The target was F-box/LRR-repeat protein 2-like, from Vespa: MRCDFIEITKCRNLTSVRLRGCDWVTTDFLLSLVRYNRNLRRLVLADCYQISDEAVESMFEFLTTLTDLSLEKTAITDKSLLAMVEHGVTAIEYLDLRYCHGITDYGLMLLRPLRSMKRLWILGCRSITERGLASFRERMEIDLSPRPICAIRPPSLQV

The starting design was a minibinder of 65 residues: MRRRSLTLTLRPKSPPSQKTFFREVMEVLRLILEELEDEDEDEEIDIEELDIDFNDNPFVTFRRR

Co-folded model of the target and the binder:
């Protein structure tokens, strides 16, 4: 039953969306979100267990304007990184892949054409080695900290 | 003076599930939109940021700029 959640995707002017630990976030929800909000620049899909390569590949068909993306603790693999490059998601500056166990040194190599990248989070990516990181340390900051992605804004603050 | 972003944050007291909490959030949002609709088109939602976190300290934030 997804109609309860779909209503929120009809906000047509969203530029920043953060979804953490949301067990209701499906491929269909994500596709509705990106189809209605074409100006989205910042997207966090952290610890949303239903998100995998299929969802991310489909998302990039509609949304290529991202500058900040977190897929922390999702079941993506190098296939998602290939899709990002192939669909021309080339404005990306900050990419959070912490605890994405399907990402390897090969996936890192797929990111080399993304010249806008400034920082990459990889804590907990067990299939990435120092060899894979060697060429990247000269070009962008590799963040091994457990801290949330700094370039993706923290939750709204108010009193 | 009135140039600040409008921010609405909702936190569960003791939600039994994410779906239940989210349903409550959507009901609050619906009531707010109905109040605004009395004079305008009912599809005019101008929310720019959405932040939903169900991990340690659950919340939902809507922000209009």
């Amino acid at each position: 039953m997804r109609c309860d959640f779909i209503e929120i995707t009809k906000c047509r002017n969203l530029t920043s969306v953060r979804l953490r630990g949301c067990d209701w976030v499906t491929t269909d929800f994500l596709l509705s979100l990106v189809r209605y909000n074409r100006n989205l620049r910042r997207l966090v899909l952290a610890d949303c267990y239903q998100i995998s390569d299929e969802a991310v590949e489909s998302m990039f068909e509609f949304l290529t304007t991202l500058t900040d993306l977190s897929l922390e603790k999702t079941a993506i693999t190098d296939k998602s990184l290939l899709a990002m490059v192939e669909h021309g998601v080339t404005a990306i500056e900050y990419l959070d892949l912490r605890y994405c166990h399907g990402i390897t040194d090969y996936g890192l190599m797929l990111l080399r054409p993304l010249r806008s990248m400034k920082r990459l989070w990889i804590l907990g990516c067990r299939s990435i080695t120092e060899r894979g990181l060697a060429s990247f340390r000269e070009r962008m900051e590799i963040d091994l900290s457990p801290r949330p992605i700094c370039a993706i804004r923290p939750p709204s603050l108010q009193v | 003076m009135r140039r600040r972003s409008l921010t609405l944050t909702l936190r569960p007291k003791s939600p039994p599930s994410q779906k239940t909490f989210f349903r409550e959030v959507m009901e609050v949002l619906r009531l707010i939109l109905e109040e605004l609709e009395d004079e305008d088109e009912d599809e005019e939602i101008d929310i720019e940021e959405l932040d939903i976190d169900f991990n340690d300290n659950p919340f939902v934030t809507f922000r209009r700029r």

The site combined an exposed strand, target Ser16 to Arg20, with a largely hydrophobic surface around target Phe5, Ile8 and Trp24. The binder's second strand paired with the target strand through backbone hydrogen bonds, in a stretch running from binder Glu48 to the loop residue Phe54. The binder's first helix laid Phe22 and Met26 against the hydrophobic surface, while its Gln18 formed hydrogen bonds to the target loop around Asp23.

All structures here were computed, and every verdict on binding came from a prediction of interface quality, with nothing measured. Each variant was made from the best design so far, the incumbent, and compared with it.

## Variant 1: D53Y

D53Y was predicted to bind worse than the starting design. Binder Asp53, in the second strand, had rested against target Arg20, and with tyrosine there the binder could not be placed reliably. A small acid plausibly suited that positively charged neighbour better than a bulky neutral ring.

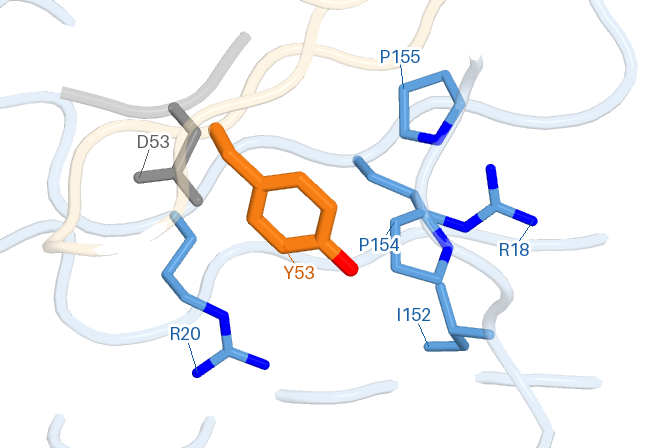
D53Y is shown with the old side chain in gray, the new one in orange, and target residues including Arg18, Arg20 and Pro155 in blue. Each close-up shows one of several predicted models, with close polar atoms joined by dashes; the description keeps to bonds found in a majority of the models.

## Variant 2: D53R

D53R also scored below the incumbent. It reversed the charge beside target Arg20, and the model settled on no dependable arrangement. Repulsion may have contributed, although the tyrosine result suggested that simply losing the aspartate was costly.

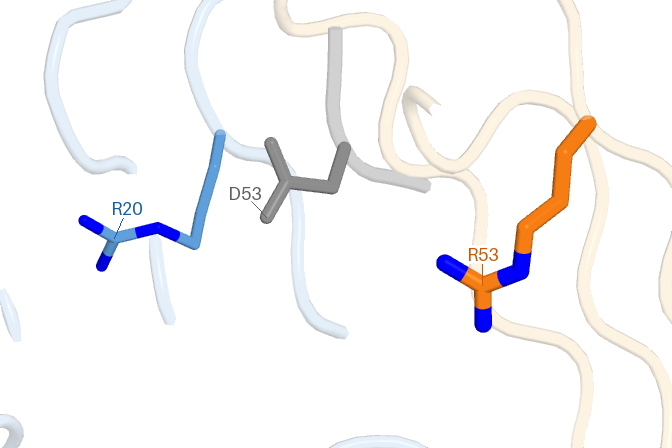
D53R is overlaid on the earlier design's pose, beside target Arg20.

## Variant 3: I47L

I47L was predicted to be deleterious. Binder Ile47, in the loop before the second strand, had touched target Cys11, whereas the leucine variant's position was uncertain. The two side chains differ only in branching, so local shape may have mattered, but the contacts gave no firm explanation.

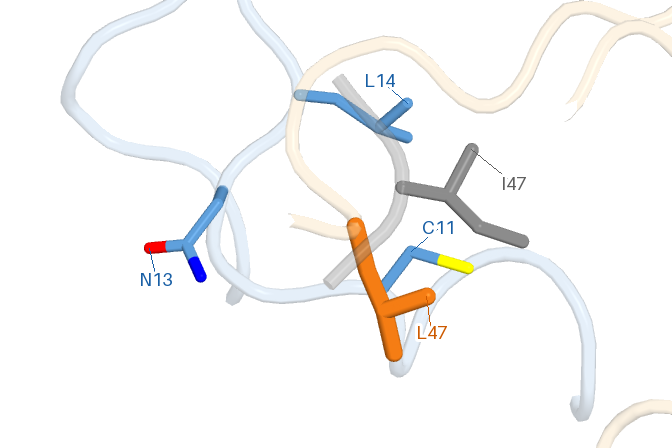
I47L is superimposed on the earlier pose, with target Cys11, Asn13 and Leu14.

## Variant 4: E49Y and F54Q

Together, E49Y and F54Q made the design less likely to bind, by the model. Binder Glu49 had lain against target Ser16. Binder Phe54 had bonded through its backbone to target Arg20 and leaned on target Cys22 and Trp24. No trustworthy new contacts emerged, and the cost could not be divided between the edits.

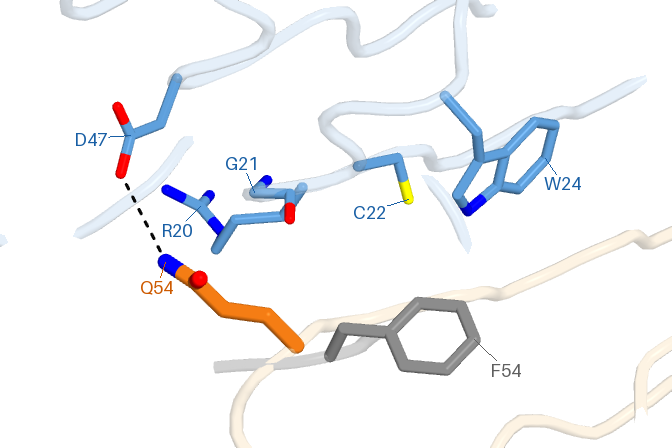
F54Q is shown with target Arg20, Gly21, Cys22, Trp24 and Asp47.

## Variant 5: E49D

The E49D variant was predicted to bind worse. The edit kept the negative charge but shortened the side chain that had met target Ser16, and the docking became uncertain. Aspartate generally favors strands less than glutamate does, which may have mattered in a segment that paired by its backbone.

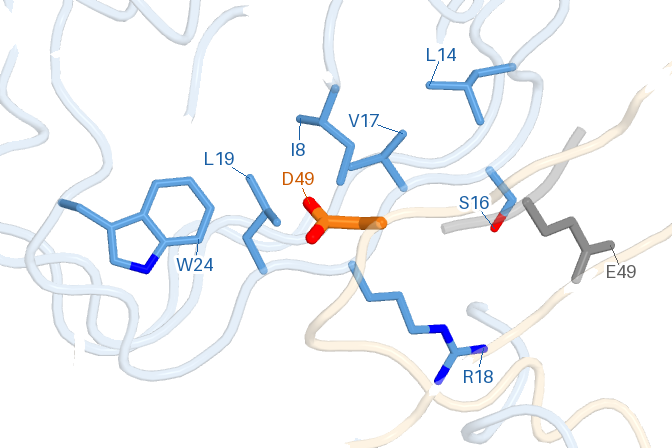
E49D is laid onto the earlier pose, with target residues including Ser16, Val17 and Arg18.

## Variant 6: I52A

I52A was predicted to destabilize the complex. Binder Ile52 had done double duty, pairing its backbone with target Arg18 and Arg20 while nestling among target Leu19, Cys22 and Trp24. Alanine can make the same backbone bonds, yet no reliable complex resulted, suggesting that hydrophobic bulk helped seat the strand.

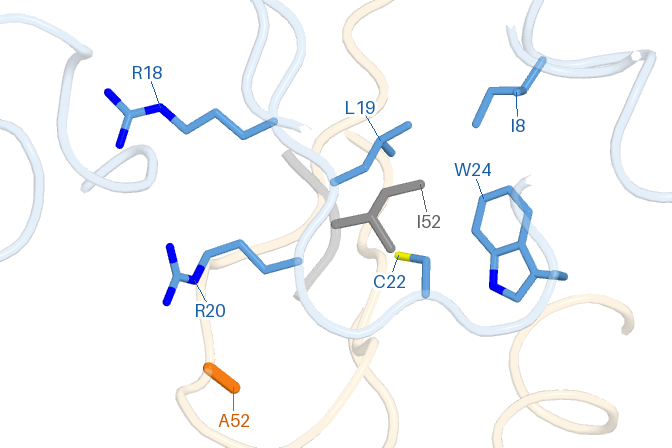
I52A is overlaid on the earlier pose, among target residues including Leu19, Cys22 and Trp24.

## Variant 7: F54T

F54T scored below the incumbent. A small polar side chain replaced the ring that had met target Cys22 and Trp24, leaving the binder's placement in doubt. Because this edit stood alone, it showed that the prediction was sensitive to the side chain at binder position 54.

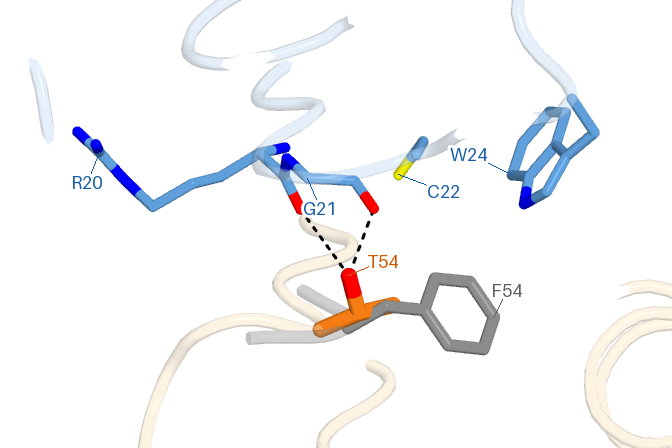
F54T appears beside target Arg20, Gly21, Cys22 and Trp24.

## Variant 8: D46E and E48L

The pair D46E and E48L was predicted to be deleterious, so the starting design remained the incumbent. Binder Asp46, in a loop, had made a hydrogen bond to target Asn13, and the backbone of binder Glu48 had paired with target Thr15 and Ser16. The new model was too uncertain to show whether the longer acid, the nonpolar leucine or both were responsible.

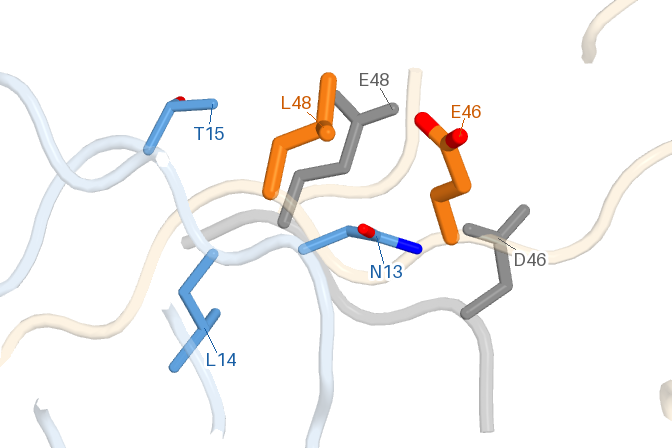
D46E and E48L are shown with target Asn13, Leu14 and Thr15.

## Variant 9: E48T and F54H

With E48T and F54H, the design was predicted to bind better, and both edits were carried forward. Binder Thr48 kept the backbone bonds to target Thr15 and Ser16. Binder His54 kept the pairing with target Arg20 but gave up the packing against Cys22 and Trp24. In the binder's helix, Phe22 traded target Ile8 for Asp4, Met26 gained target Phe5, and Leu29 gained target Glu7. Binder Ile47 lost touch with target Cys11.

Threonine's branched side chain favors strands and may have steadied the pairing, while histidine preserved a ring that glutamine and threonine had lacked at position 54. Neither edit was tested alone, so the credit belonged to the pair.

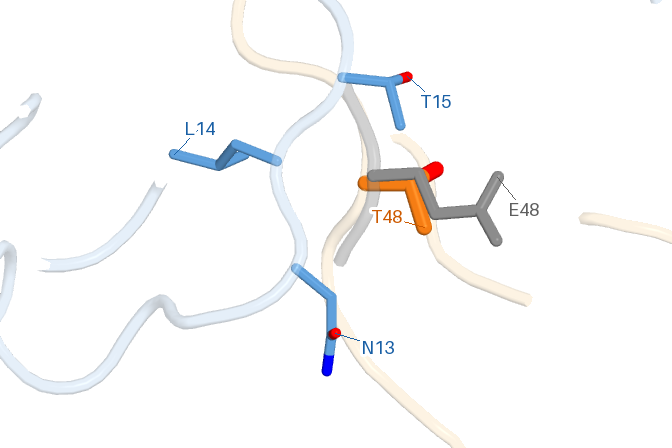
E48T is shown next to target Asn13, Leu14 and Thr15.

## Variant 10: L29Y

L29Y scored far below the new incumbent. Binder Leu29, on the first helix, had fitted against target Glu7, Ile8 and Cys11, and with tyrosine the model found no convincing fit. The larger, rigid ring was probably hard to accommodate where the binder and target helices met.

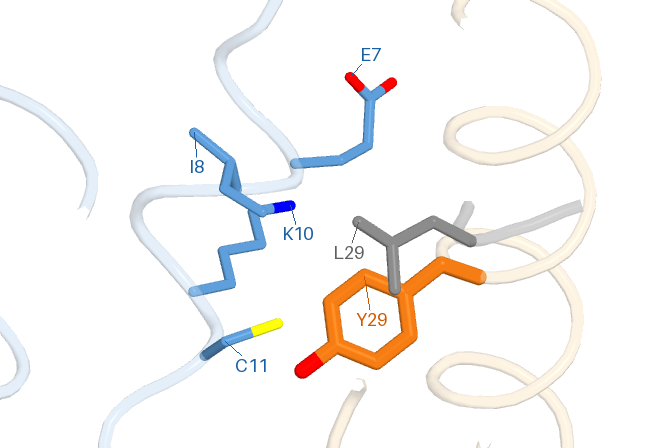
L29Y is superimposed on the earlier pose, with target Glu7, Ile8, Lys10 and Cys11.

## Variant 11: F21R

F21R was predicted to bind worse and was dropped. Binder Phe21, in the first helix, had only grazed target Trp24, whereas arginine formed a salt bridge with target Asp23. Binder Phe22, Val25 and His54 also gained contacts with target Phe29, Trp24 and Gly21, respectively. However, binder Gln18 lost its hydrogen bonds to target Gly21 and Trp24, along with its contact with Cys22. Disturbing that polar network may have cost more than the new charge pair returned.

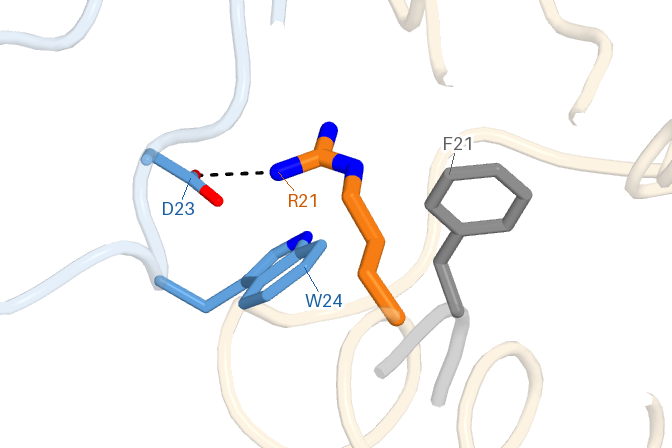
F21R appears with target Asp23 and Trp24.

## Variant 12: L50M

L50M was predicted to stabilize the complex, and this variant became the incumbent. In the preceding incumbent, binder Leu50 had contributed backbone bonds to target Ser16 and Arg18. Methionine kept these and also reached target Leu14 and Val17. Binder Val25 gained target Trp24 and binder Met26 gained target Ile8, although binder Ile52 lost target Cys22. A longer, more flexible hydrophobic chain plausibly filled the space beside the target strand better.

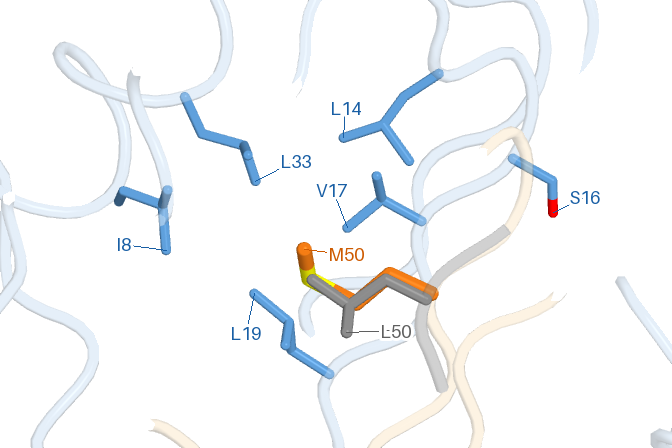
L50M is shown among target residues including Ile8, Leu14, Val17 and Leu33.

## Variant 13: T61I

T61I was predicted to be roughly neutral and was not kept. Binder Thr61, in the third strand, had made no consistent contact with the target, while isoleucine met target Pro154 and Leu157. These lay near the end of the target chain, where extra hydrophobic contact apparently added little.

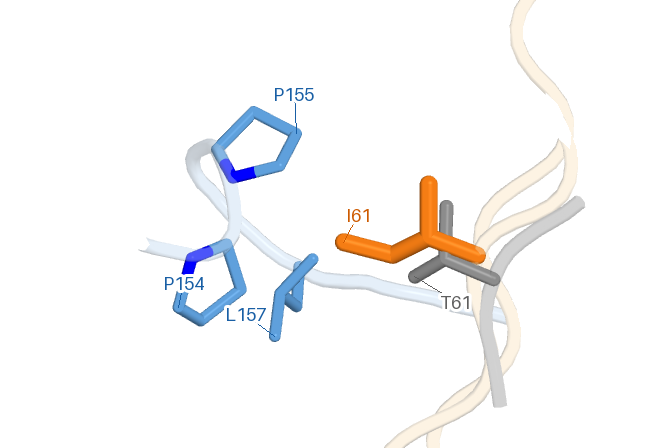
T61I is shown with target Pro154, Pro155 and Leu157.

## Variant 14: T48S and H54S

Combining T48S and H54S made the design far less likely to bind, by the model, and neither was retained. Both serines preserved the backbone bonds, and binder Ser54 even touched target Cys22. The losses appeared in the helix, where binder Phe21 and Val25 parted from target Trp24 and binder Met26 from target Phe5. Small, permissive side chains at both ends of the paired segment may have loosened the wider interface, though their separate effects remained unknown.

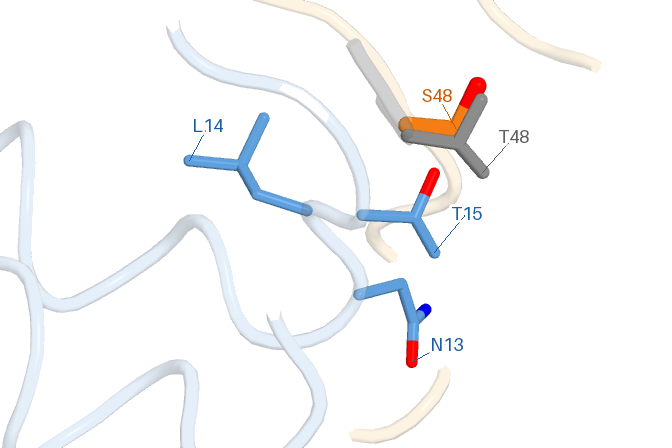
T48S appears beside target Asn13, Leu14 and Thr15.

## Variant 15: E39V

E39V scored above the incumbent and was carried forward. Neither glutamate nor valine at this binder loop position engaged the target consistently. Elsewhere, target Cys11 regained its contact with binder Ile47 and lost the one with binder Leu29. These contacts did not explain the gain, although removing a charge from a very acidic stretch might have altered the loop's conformation.

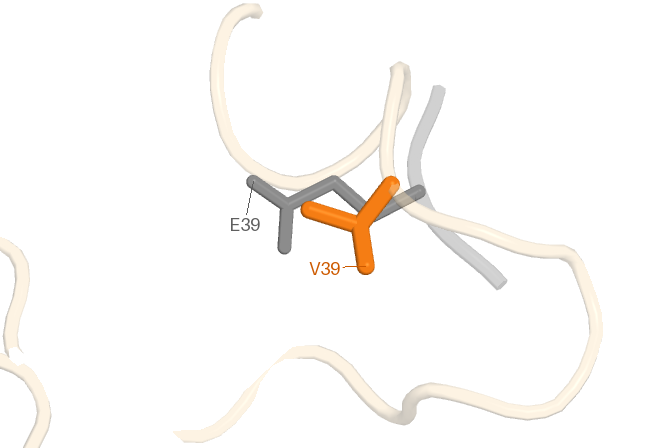
E39V is shown with no target residue near enough to be drawn.

## Variant 16: F22A and D53E

The variant carrying F22A and D53E was predicted to bind far worse and was discarded. Binder Phe22 had sat against target Asp4, Phe5 and Trp24, and alanine held none of them. Binder Glu53 stayed against target Arg20 and added salt bridges to target Arg18 and Arg153.

The binder shifted as well. Its Gln18 lost the hydrogen bond to target Trp24, its Met26 left target Phe5 and Ile8, and its Arg11 approached the like-charged target Arg18. Binder Glu49 and Met50 gained contacts with target Ser16 and Ile8, respectively. Loss of the aromatic anchor was a plausible cause of the drop, but neither edit was isolated, and the other replacements of Asp53 had also scored lower.

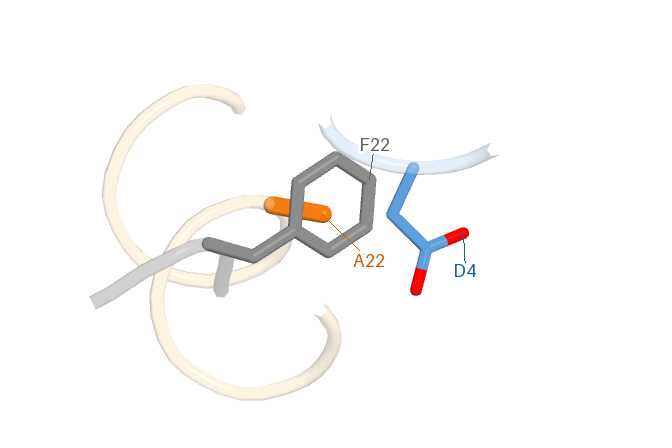
F22A is shown near target Asp4, with the old binder laid onto the new pose.

## The final design

The best design overall was variant 15, which carried E39V, E48T, L50M and F54H. It was predicted to bind far better than the start, and its interface was modelled with confidence.

Its sequence was: MRRRSLTLTLRPKSPPSQKTFFREVMEVLRLILEELEDVDEDEEIDITEMDIDHNDNPFVTFRRR

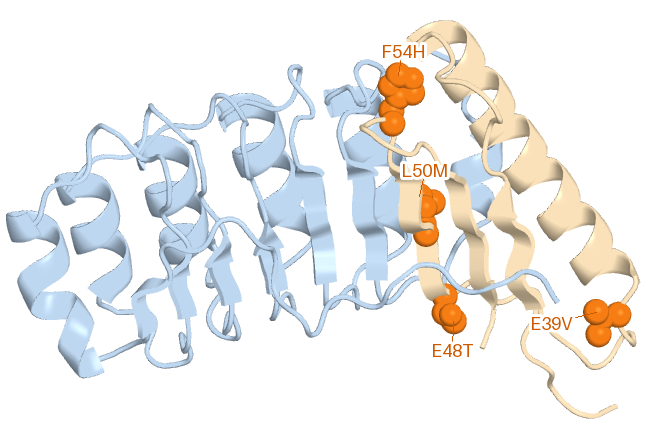
The whole final complex is shown with the target in pale blue, the binder in pale orange, and the side chains that differ from the start as orange spheres.

## What this target wanted from a binder

The predictions favored a binder whose positions 48 to 54 paired by their backbone with target Thr15 to Arg20. Along that segment they preferred a flexible hydrophobic methionine at 50, reaching target Leu14, Val17 and Leu33, and a bulky isoleucine at 52 against target Leu19 and Trp24. They also preferred the binder's acidic Glu49 and Asp53, which ended up beside target Arg153 and Arg20. Branched Thr48 with ring-bearing His54 was the best combination tried at the ends. In the preceding binder loop, isoleucine was favored over leucine at 47, and valine over glutamate at 39.

The binder's first helix carried the other half of the modelled interface. Its hydrophobic Phe21, Phe22, Val25, Met26 and Leu29 covered the surface around target Phe5, Ile8 and Trp24, while its polar Gln18 bonded to the neighbouring target loop.

The predictions disfavored tyrosine at binder position 29, arginine at 21, alanine at 52, serines at both 48 and 54, and every variant that replaced Asp53, including the one that also removed Phe22. New salt bridges did not rescue variants that lost Gln18 hydrogen bonds or helix packing, so the favored designs were those that kept strand and helix seated together.